The target was the fungal N-terminal domain-containing protein from Aspergillus subgen. Circumdati.

Target sequence: MADPLSITASAAGIVSLGLSVCKGLLAYYRPYKSCYEDIENTVEVVESLNGTLEGLDSLLAEASVFQSSSVAQQAVCAAGLIKRCQVRMHKLDTMLAKFRKTSSNGKMAGLRGQVNRMLYPFRKETVLSIKESLTSLQGSLVIALHILQLLE

Starting minibinder: MSPRIAKIIALVKMLRVERQDIKENPDDDDDDDELIDNIDKYIKVLEKKIEKLAKEEARSSSSSSSSSS

In silico complex, binder last:
Amino acid sequence: MADPLSITASAAGIVSLGLSVCKGLLAYYRPYKSCYEDIENTVEVVESLNGTLEGLDSLLAEASVFQSSSVAQQAVCAAGLIKRCQVRMHKLDTMLAKFRKTSSNGKMAGLRGQVNRMLYPFRKETVLSIKESLTSLQGSLVIALHILQLLE
Amino acid sequence: MSPRIAKIIALVKMLRVERQDIKENPDDDDDDDELIDNIDKYIKVLEKKIEKLAKEEARSSSSSSSSSS
């Protein structure tokens, strides 16, 4: 039981962080979905990732999920994909922290600096980098979900 | 073709796409090579499972196909 519970704990952690990241990204991007194709595409990926995370959350809530005939290789593959997701999700959370730095208070050191901070989330390079990371996360999580469903 | 075999085939296809994505988007550590190796090993396990399931369904209908040494 320790190995199935260990994978469950790791996956639960990524679901919690990932849903928070998806919510944060949508707060910045969804209002501009109709205005910019790159943002529209990125919002669609965030929404897909959110759906996948909710699916994984539902699977983890089912206590009897982990039955197996070839557990070792399936578990190793799923664990590796989850670890990759953890690294990439942490990078996205760090980028969200940069978005939040533009909400500074009080002092207006310079109008150009303030505008640059407000525009940082919407720079083309930033949006495409986030979309690429989300797409990689979505692919890895969907596969992990399918592996875990086959263990069932 | 059974629904179970179709699900496993779909998973193999997704794993091959993920393998290629990891190759194209490395994380600057050696864990990517290990993950690719584990994906390749798992694909082989799944392909054997597909073959085994298909063979079990065909076993009763064809049994005299190999007569050479």
């Amino acid at each position: 039981m320790a190995d199935p519970l260990s994978i469950t704990a790791s996956a639960a952690g990524i679901v919690s962080l990932g849903l928070s990241v998806c919510k944060g990204l949508l707060a910045y991007y969804r209002p501009y979905k109709s205005c910019y194709e790159d943002i529209e595409n990125t919002v669609e990926v965030v929404e897909s990732l959110n759906g996948t995370l909710e699916g994984l959350d539902s699977l983890l809530a089912e206590a009897s999920v982990f039955q197996s005939s070839s557990v070792a290789q399936q578990a190793v593959c799923a664990a590796g994909l989850i670890k990759r997701c953890q690294v990439r999700m942490h990078k996205l959370d760090t980028m969200l922290a940069k978005f939040r730095k533009t909400s500074s208070n009080g002092k207006m050191a310079g109008l150009r600096g303030q505008v640059n901070r407000m525009l940082y989330p919407f720079r083309k390079e930033t949006v495409l980098s986030i979309k690429e990371s989300l797409t990689s996360l979505q692919g890895s999580l969907v596969i992990a979900l399918h592996i875990l469903q086959l263990l069932e | 073709m059974s629904p179970r075999i179709a699900k496993i085939i779909a998973l193999v296809k997704m794993l091959r796409v993920e393998r290629q994505d990891i190759k194209e988007n490395p994380d600057d550590d050696d864990d990517d090579d290990e993950l690719i190796d584990n994906i390749d090993k798992y694909i082989k396990v799944l392909e054997k499972k597909i073959e085994k399931l298909a063979k079990e369904e065909a076993r009763s209908s064809s049994s005299s196909s190999s007569s050479s040494s």

Every structure and binding effect described here was predicted by computation, not measured.

The first candidate put lysine in place of the binder's Met14, and predicted binding was essentially unchanged. On the first helix, methionine had rested against the target's Ile143 and His146. Lysine kept only Ile143, suggesting that the histidine contact was dispensable. The starting design remained the current lead.

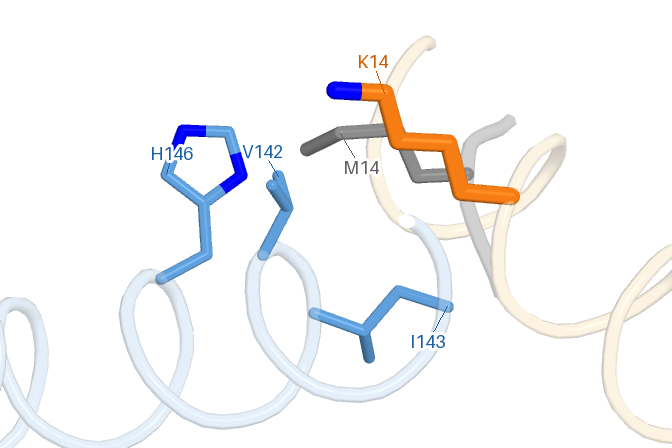
Lysine (orange) in place of Met14 (gray), with the target's Val142, Ile143 and His146 in blue. Only one of the repeated predictions is pictured each time, with dashes for its possible hydrogen bonds; some don't hold up in repeat predictions, and the text doesn't count them.

Serine in place of Leu35, on the binder's second helix, was computed to be unfavorable. Leucine had covered the target's Gly80, Leu81 and Arg84, whereas serine only grazed Arg84. A new salt bridge from binder Asp29 to target Lys91 apparently could not repay the lost hydrophobic packing.

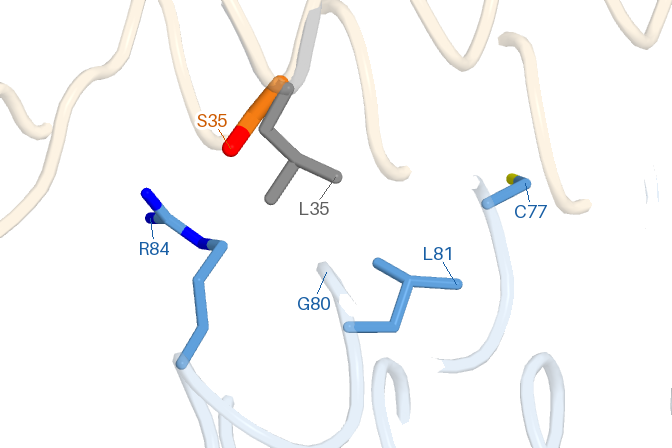
Serine in place of Leu35, near target Cys77, Gly80, Leu81 and Arg84.

Histidine in place of Leu15, together with lysine in place of Glu18, made a far poorer predicted binder, with no reliable docking arrangement. Both original residues had lain against the target's Ile143, and Glu18 had also touched Leu81 and hydrogen-bonded to Ser140. Added polarity at 15 or reversed charge at 18 could have been responsible.

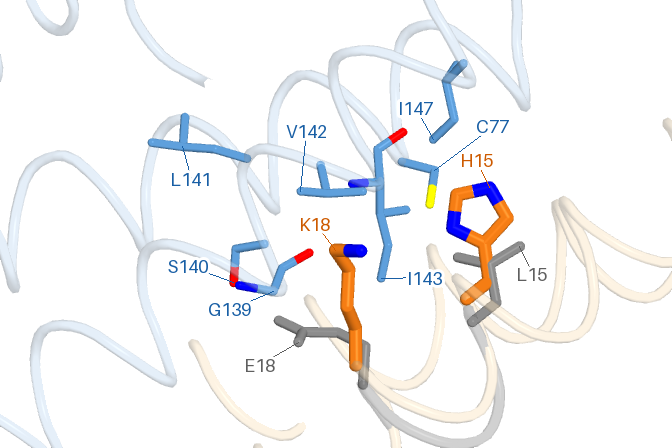
Histidine at 15 and lysine at 18, overlaid on the earlier pose near target Cys77, Ser140 and Ile143.

Phenylalanine in place of the binder's Asp21 was computed to be favorable, and this candidate became the current lead. It traded a hydrogen bond to the target's Ser136 for glancing contacts with Arg84, Arg88 and Ser136, while binder Leu11 gained packing against target Leu150. The ring's light contacts did not clearly explain the gain, but the hydrogen bond seemed expendable.

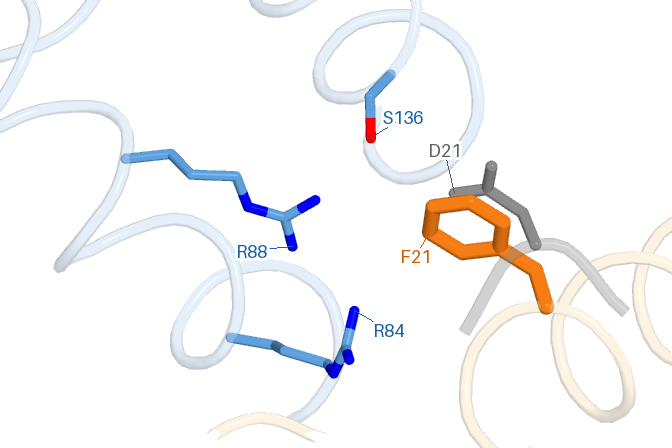
Phenylalanine in place of Asp21, with target Arg84, Arg88 and Ser136.

With serine in place of Ile22, the binder's computed outcome was strongly unfavorable. Isoleucine had leaned on the target's Arg84. Serine hydrogen-bonded to that arginine and binder Glu18 gained a salt bridge to it, but binder Asn25 and Asp27 lost their bonds to it, and Leu11 left target Leu150. Arginine has a long hydrocarbon stem, and nonpolar support may have held it where the binder's loop could reach it.

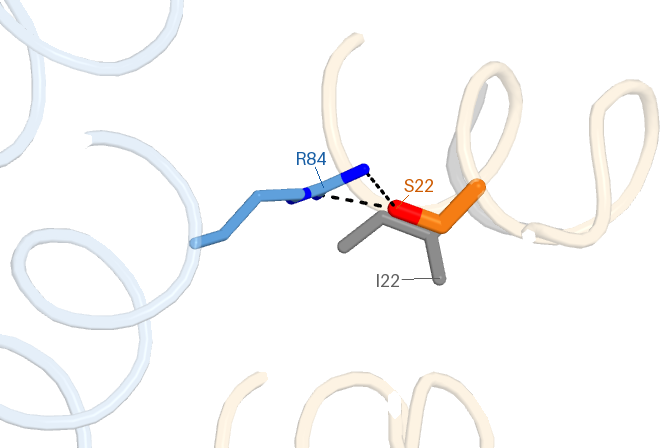
Serine in place of Ile22, beside target Arg84.

The next candidate combined isoleucine in place of Glu18 with proline in place of Ile39. It was a much poorer predicted binder and could not be confidently placed on the target. Isoleucine could not reproduce Glu18's hydrogen bond to target Ser140. Proline replaced a residue that had packed against target Cys77, and it tends to disrupt helices. Either mutation might have sufficed.

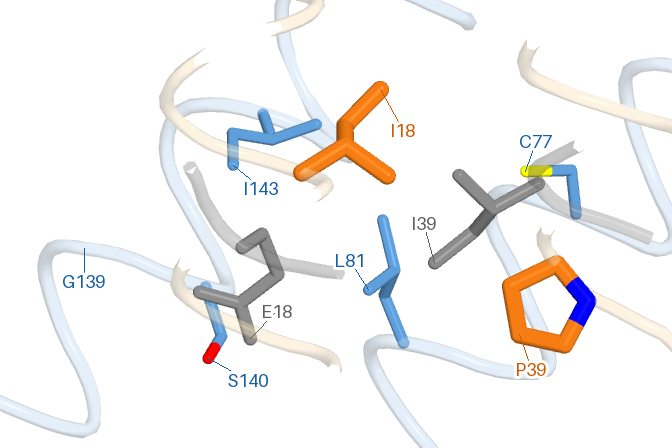
Isoleucine at 18 and proline at 39, overlaid on the earlier pose near target Cys77, Leu81, Ser140 and Ile143.

Asparagine in place of Asp27, in the loop between the binder's helices, was computed to be neutral. A salt bridge to the target's Arg84 gave way to a faint touch, so that charge pair probably contributed little. The current lead stood.

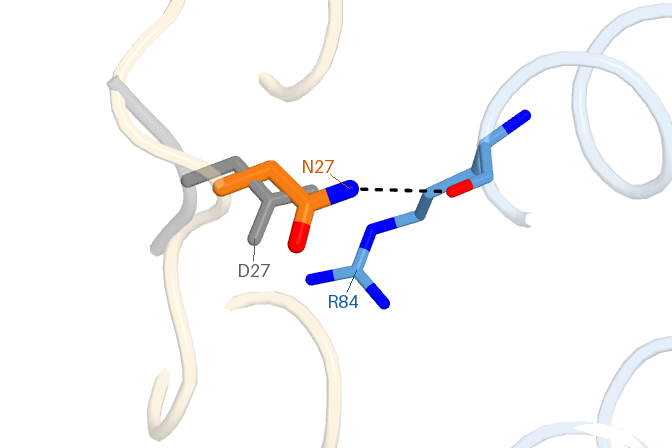
Asparagine in place of Asp27, beside target Arg84.

Arginine in place of Ile8 and alanine in place of Ser66 together gave a better predicted binder, and both were carried forward. On the first helix, Ile8 had only brushed the target's Leu150. The longer arginine packed against it, while binder Leu11 lost that contact. Position 66, in the tail, made no lasting target contact either way. Arginine's reach was a plausible explanation, although neither mutation was tried alone.

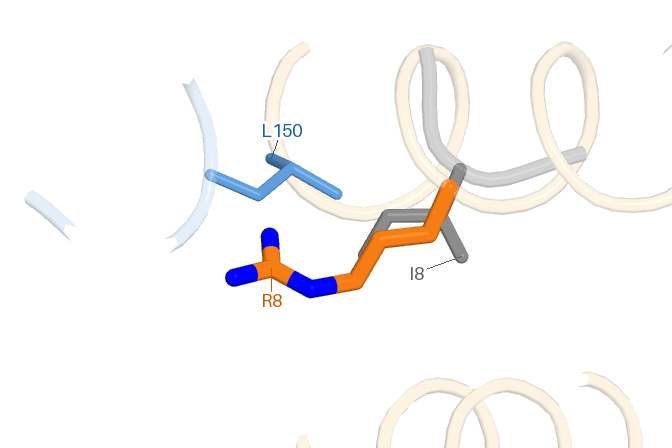
Arginine in place of Ile8, beside target Leu150.

Glutamine in place of the binder's Glu47 left predicted binding about where it was, and was not kept. Neither side chain at this second-helix position steadily engaged the target, so removing the charge had no evident partner to affect.

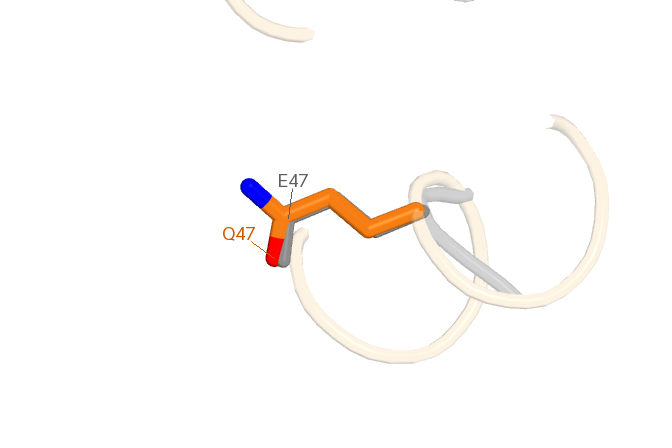
Glutamine in place of Glu47, with no target residue close enough to draw.

Phenylalanine in place of the binder's Leu35 was computed to be highly unfavorable. The ring met the same target residues, Gly80, Leu81 and Arg84, so the contacts alone did not explain the drop. Taken with the serine result, it suggested a site that needed nonpolar filling but suited leucine's size and shape better than a rigid ring.

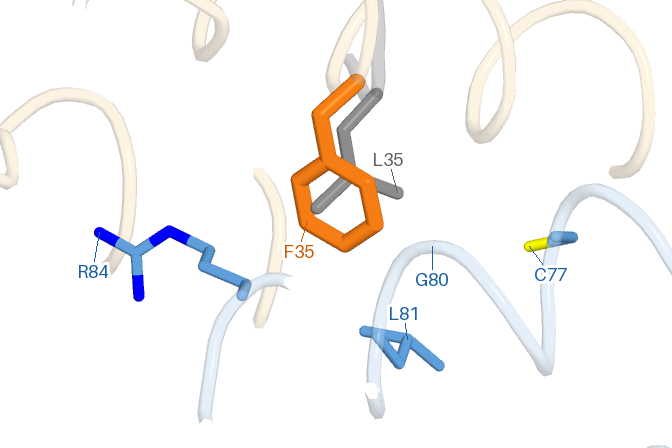
Phenylalanine in place of Leu35, near target Cys77, Gly80, Leu81 and Arg84.

A far poorer predicted binder resulted from phenylalanine in place of Leu46. Leucine had scarcely reached the target's Leu150. Phenylalanine packed against it, but binder Asn38, earlier in the same helix, lost its contact with target Val76. The extra bulk may have shifted the second helix, costing more than the new contact offered.

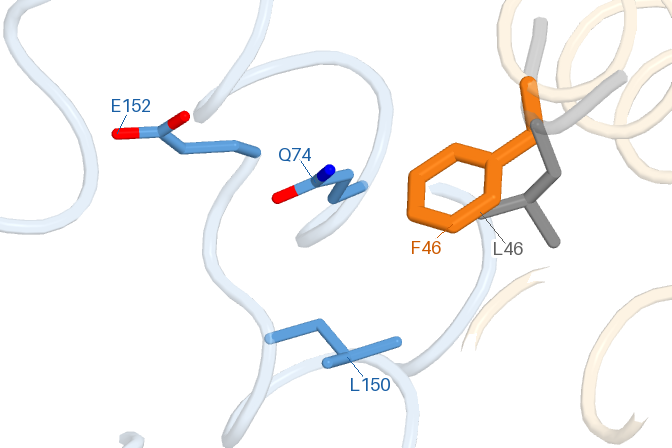
Phenylalanine in place of Leu46, near target Gln74, Leu150 and Glu152.

Tryptophan in place of the binder's Ile39 was computed to be very unfavorable, leaving no dependable model of the complex. Isoleucine had sat against the target's Cys77, probably in a space too tight for a double ring.

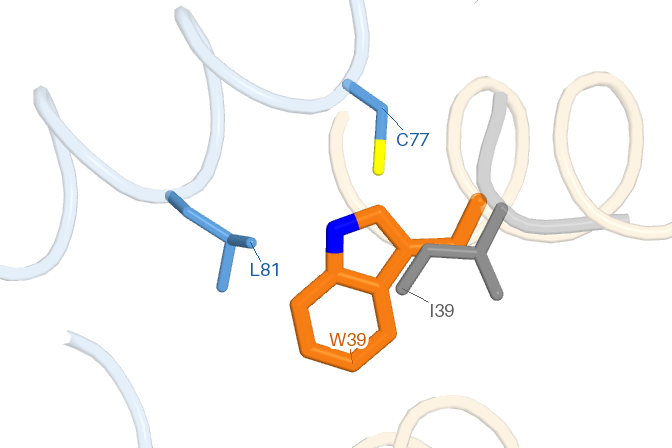
Tryptophan in place of Ile39, with target Cys77 and Leu81.

Proline in place of Ser63 made no appreciable difference to predicted binding, and the current lead was retained. This position lay in the binder's tail, without steady target contact before or after, where a backbone kink presumably mattered little.

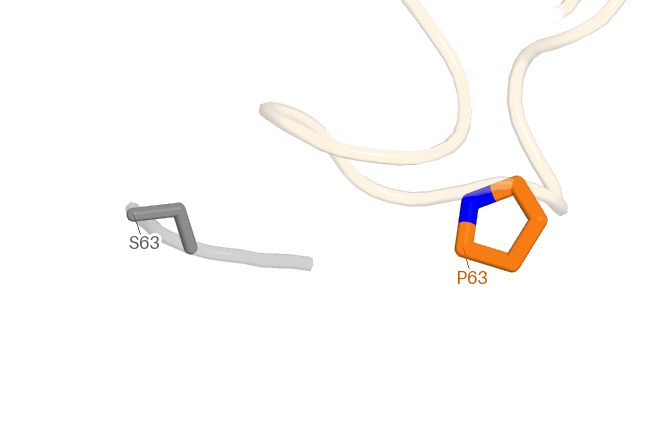
Proline in place of Ser63, with the old binder overlaid on the new pose and no target residue close enough to draw.

One candidate carried phenylalanine in place of both Leu15 and Ile22. It was a much poorer predicted binder, and its position on the target was uncertain. The original side chains had packed against target Ile143 and Arg84, respectively. Crowding was a likely cause, though it could not be assigned to either ring.

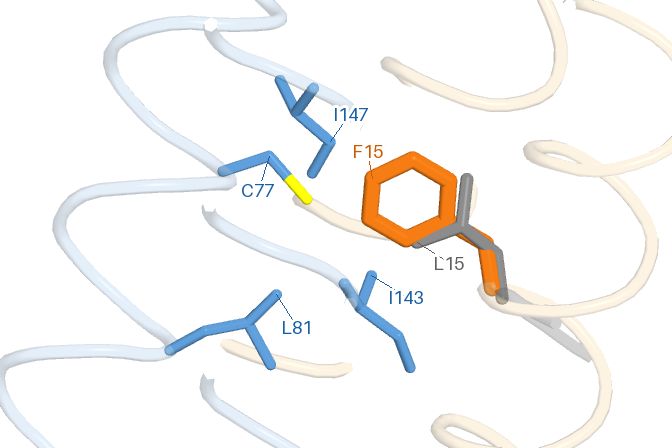
Phenylalanine in place of Leu15, overlaid on the earlier pose near target Cys77, Leu81, Ile143 and Ile147.

Glutamine in place of the binder's Met14 was computed to be roughly neutral and was not adopted. It kept the packing on target Ile143 and hydrogen-bonded to His146 instead of resting against it. Like lysine, it suggested that various long side chains could serve here.

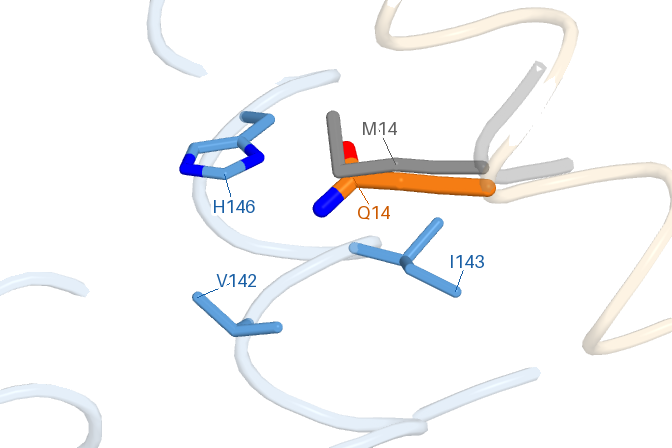
Glutamine in place of Met14, near target Val142, Ile143 and His146.

Another candidate combined glutamine in place of Met14, glutamate in place of Asp27, alanine in place of Asp31 and asparagine in place of Ser69. It was a better predicted binder and became the current lead. Gln14 again packed on target Ile143 and bonded to His146. The longer Glu27 still lay against target Arg84 but moved its salt bridge from there to Arg88. Ala31 gave up a salt bridge to target Lys83, and position 69 remained without steady contact. Since Gln14 alone had been neutral, the gain probably involved the other mutations, but none could be singled out.

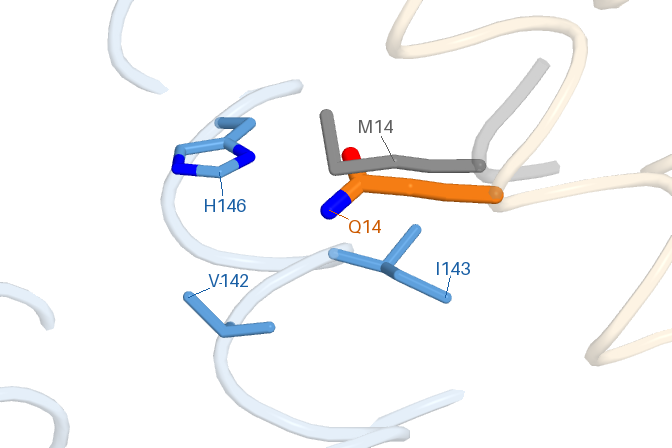
Glutamine in place of Met14 in the combined candidate, near target Val142, Ile143 and His146.

That candidate was the best overall, a far better predicted binder than the starting design, with a confidently modelled interface. It carried Arg8, Gln14, Phe21, Glu27, Ala31, Ala66 and Asn69.

Final minibinder: MSPRIAKRIALVKQLRVERQFIKENPEDDDADDELIDNIDKYIKVLEKKIEKLAKEEARSSSSSSASSN

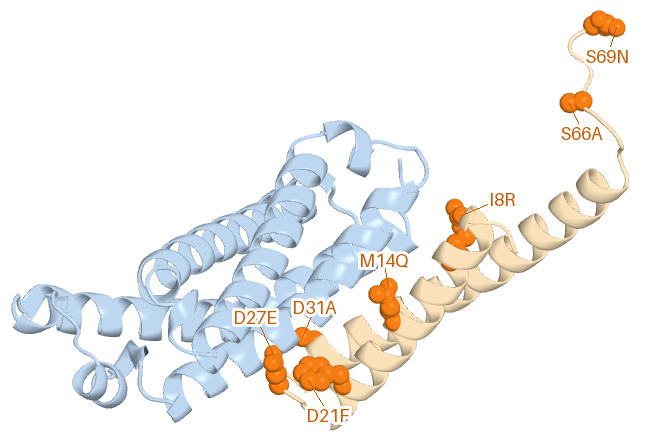
The final complex, with the target pale blue, the binder pale orange and side chains differing from the start as orange spheres.

For this target, the predictions favored medium-sized aliphatic side chains at the heart of the interface: binder Leu35 over target Gly80, Leu81 and Arg84, Ile39 against Cys77, and Ile22 against Arg84. Binder Leu15 and Glu18, facing target Ile143 and Ser140, also looked worth keeping, although they were only changed alongside other residues. Binder Leu11 on target Ile147 and Leu150, Tyr42 on Gln73, Gln74, Cys77 and Ile147, and Asp32 paired with Arg84 persisted but were never mutated.

The edges allowed more freedom. The best design had a long side chain at binder position 8 reaching target Leu150, phenylalanine at 21, and an acid at 27 paired with target Arg88, while position 14 accepted methionine, lysine or glutamine. The predictions argued against serine at 22 or 35 and aromatic bulk at 35, 39 or 46, even when such mutations added a hydrogen bond or a new contact.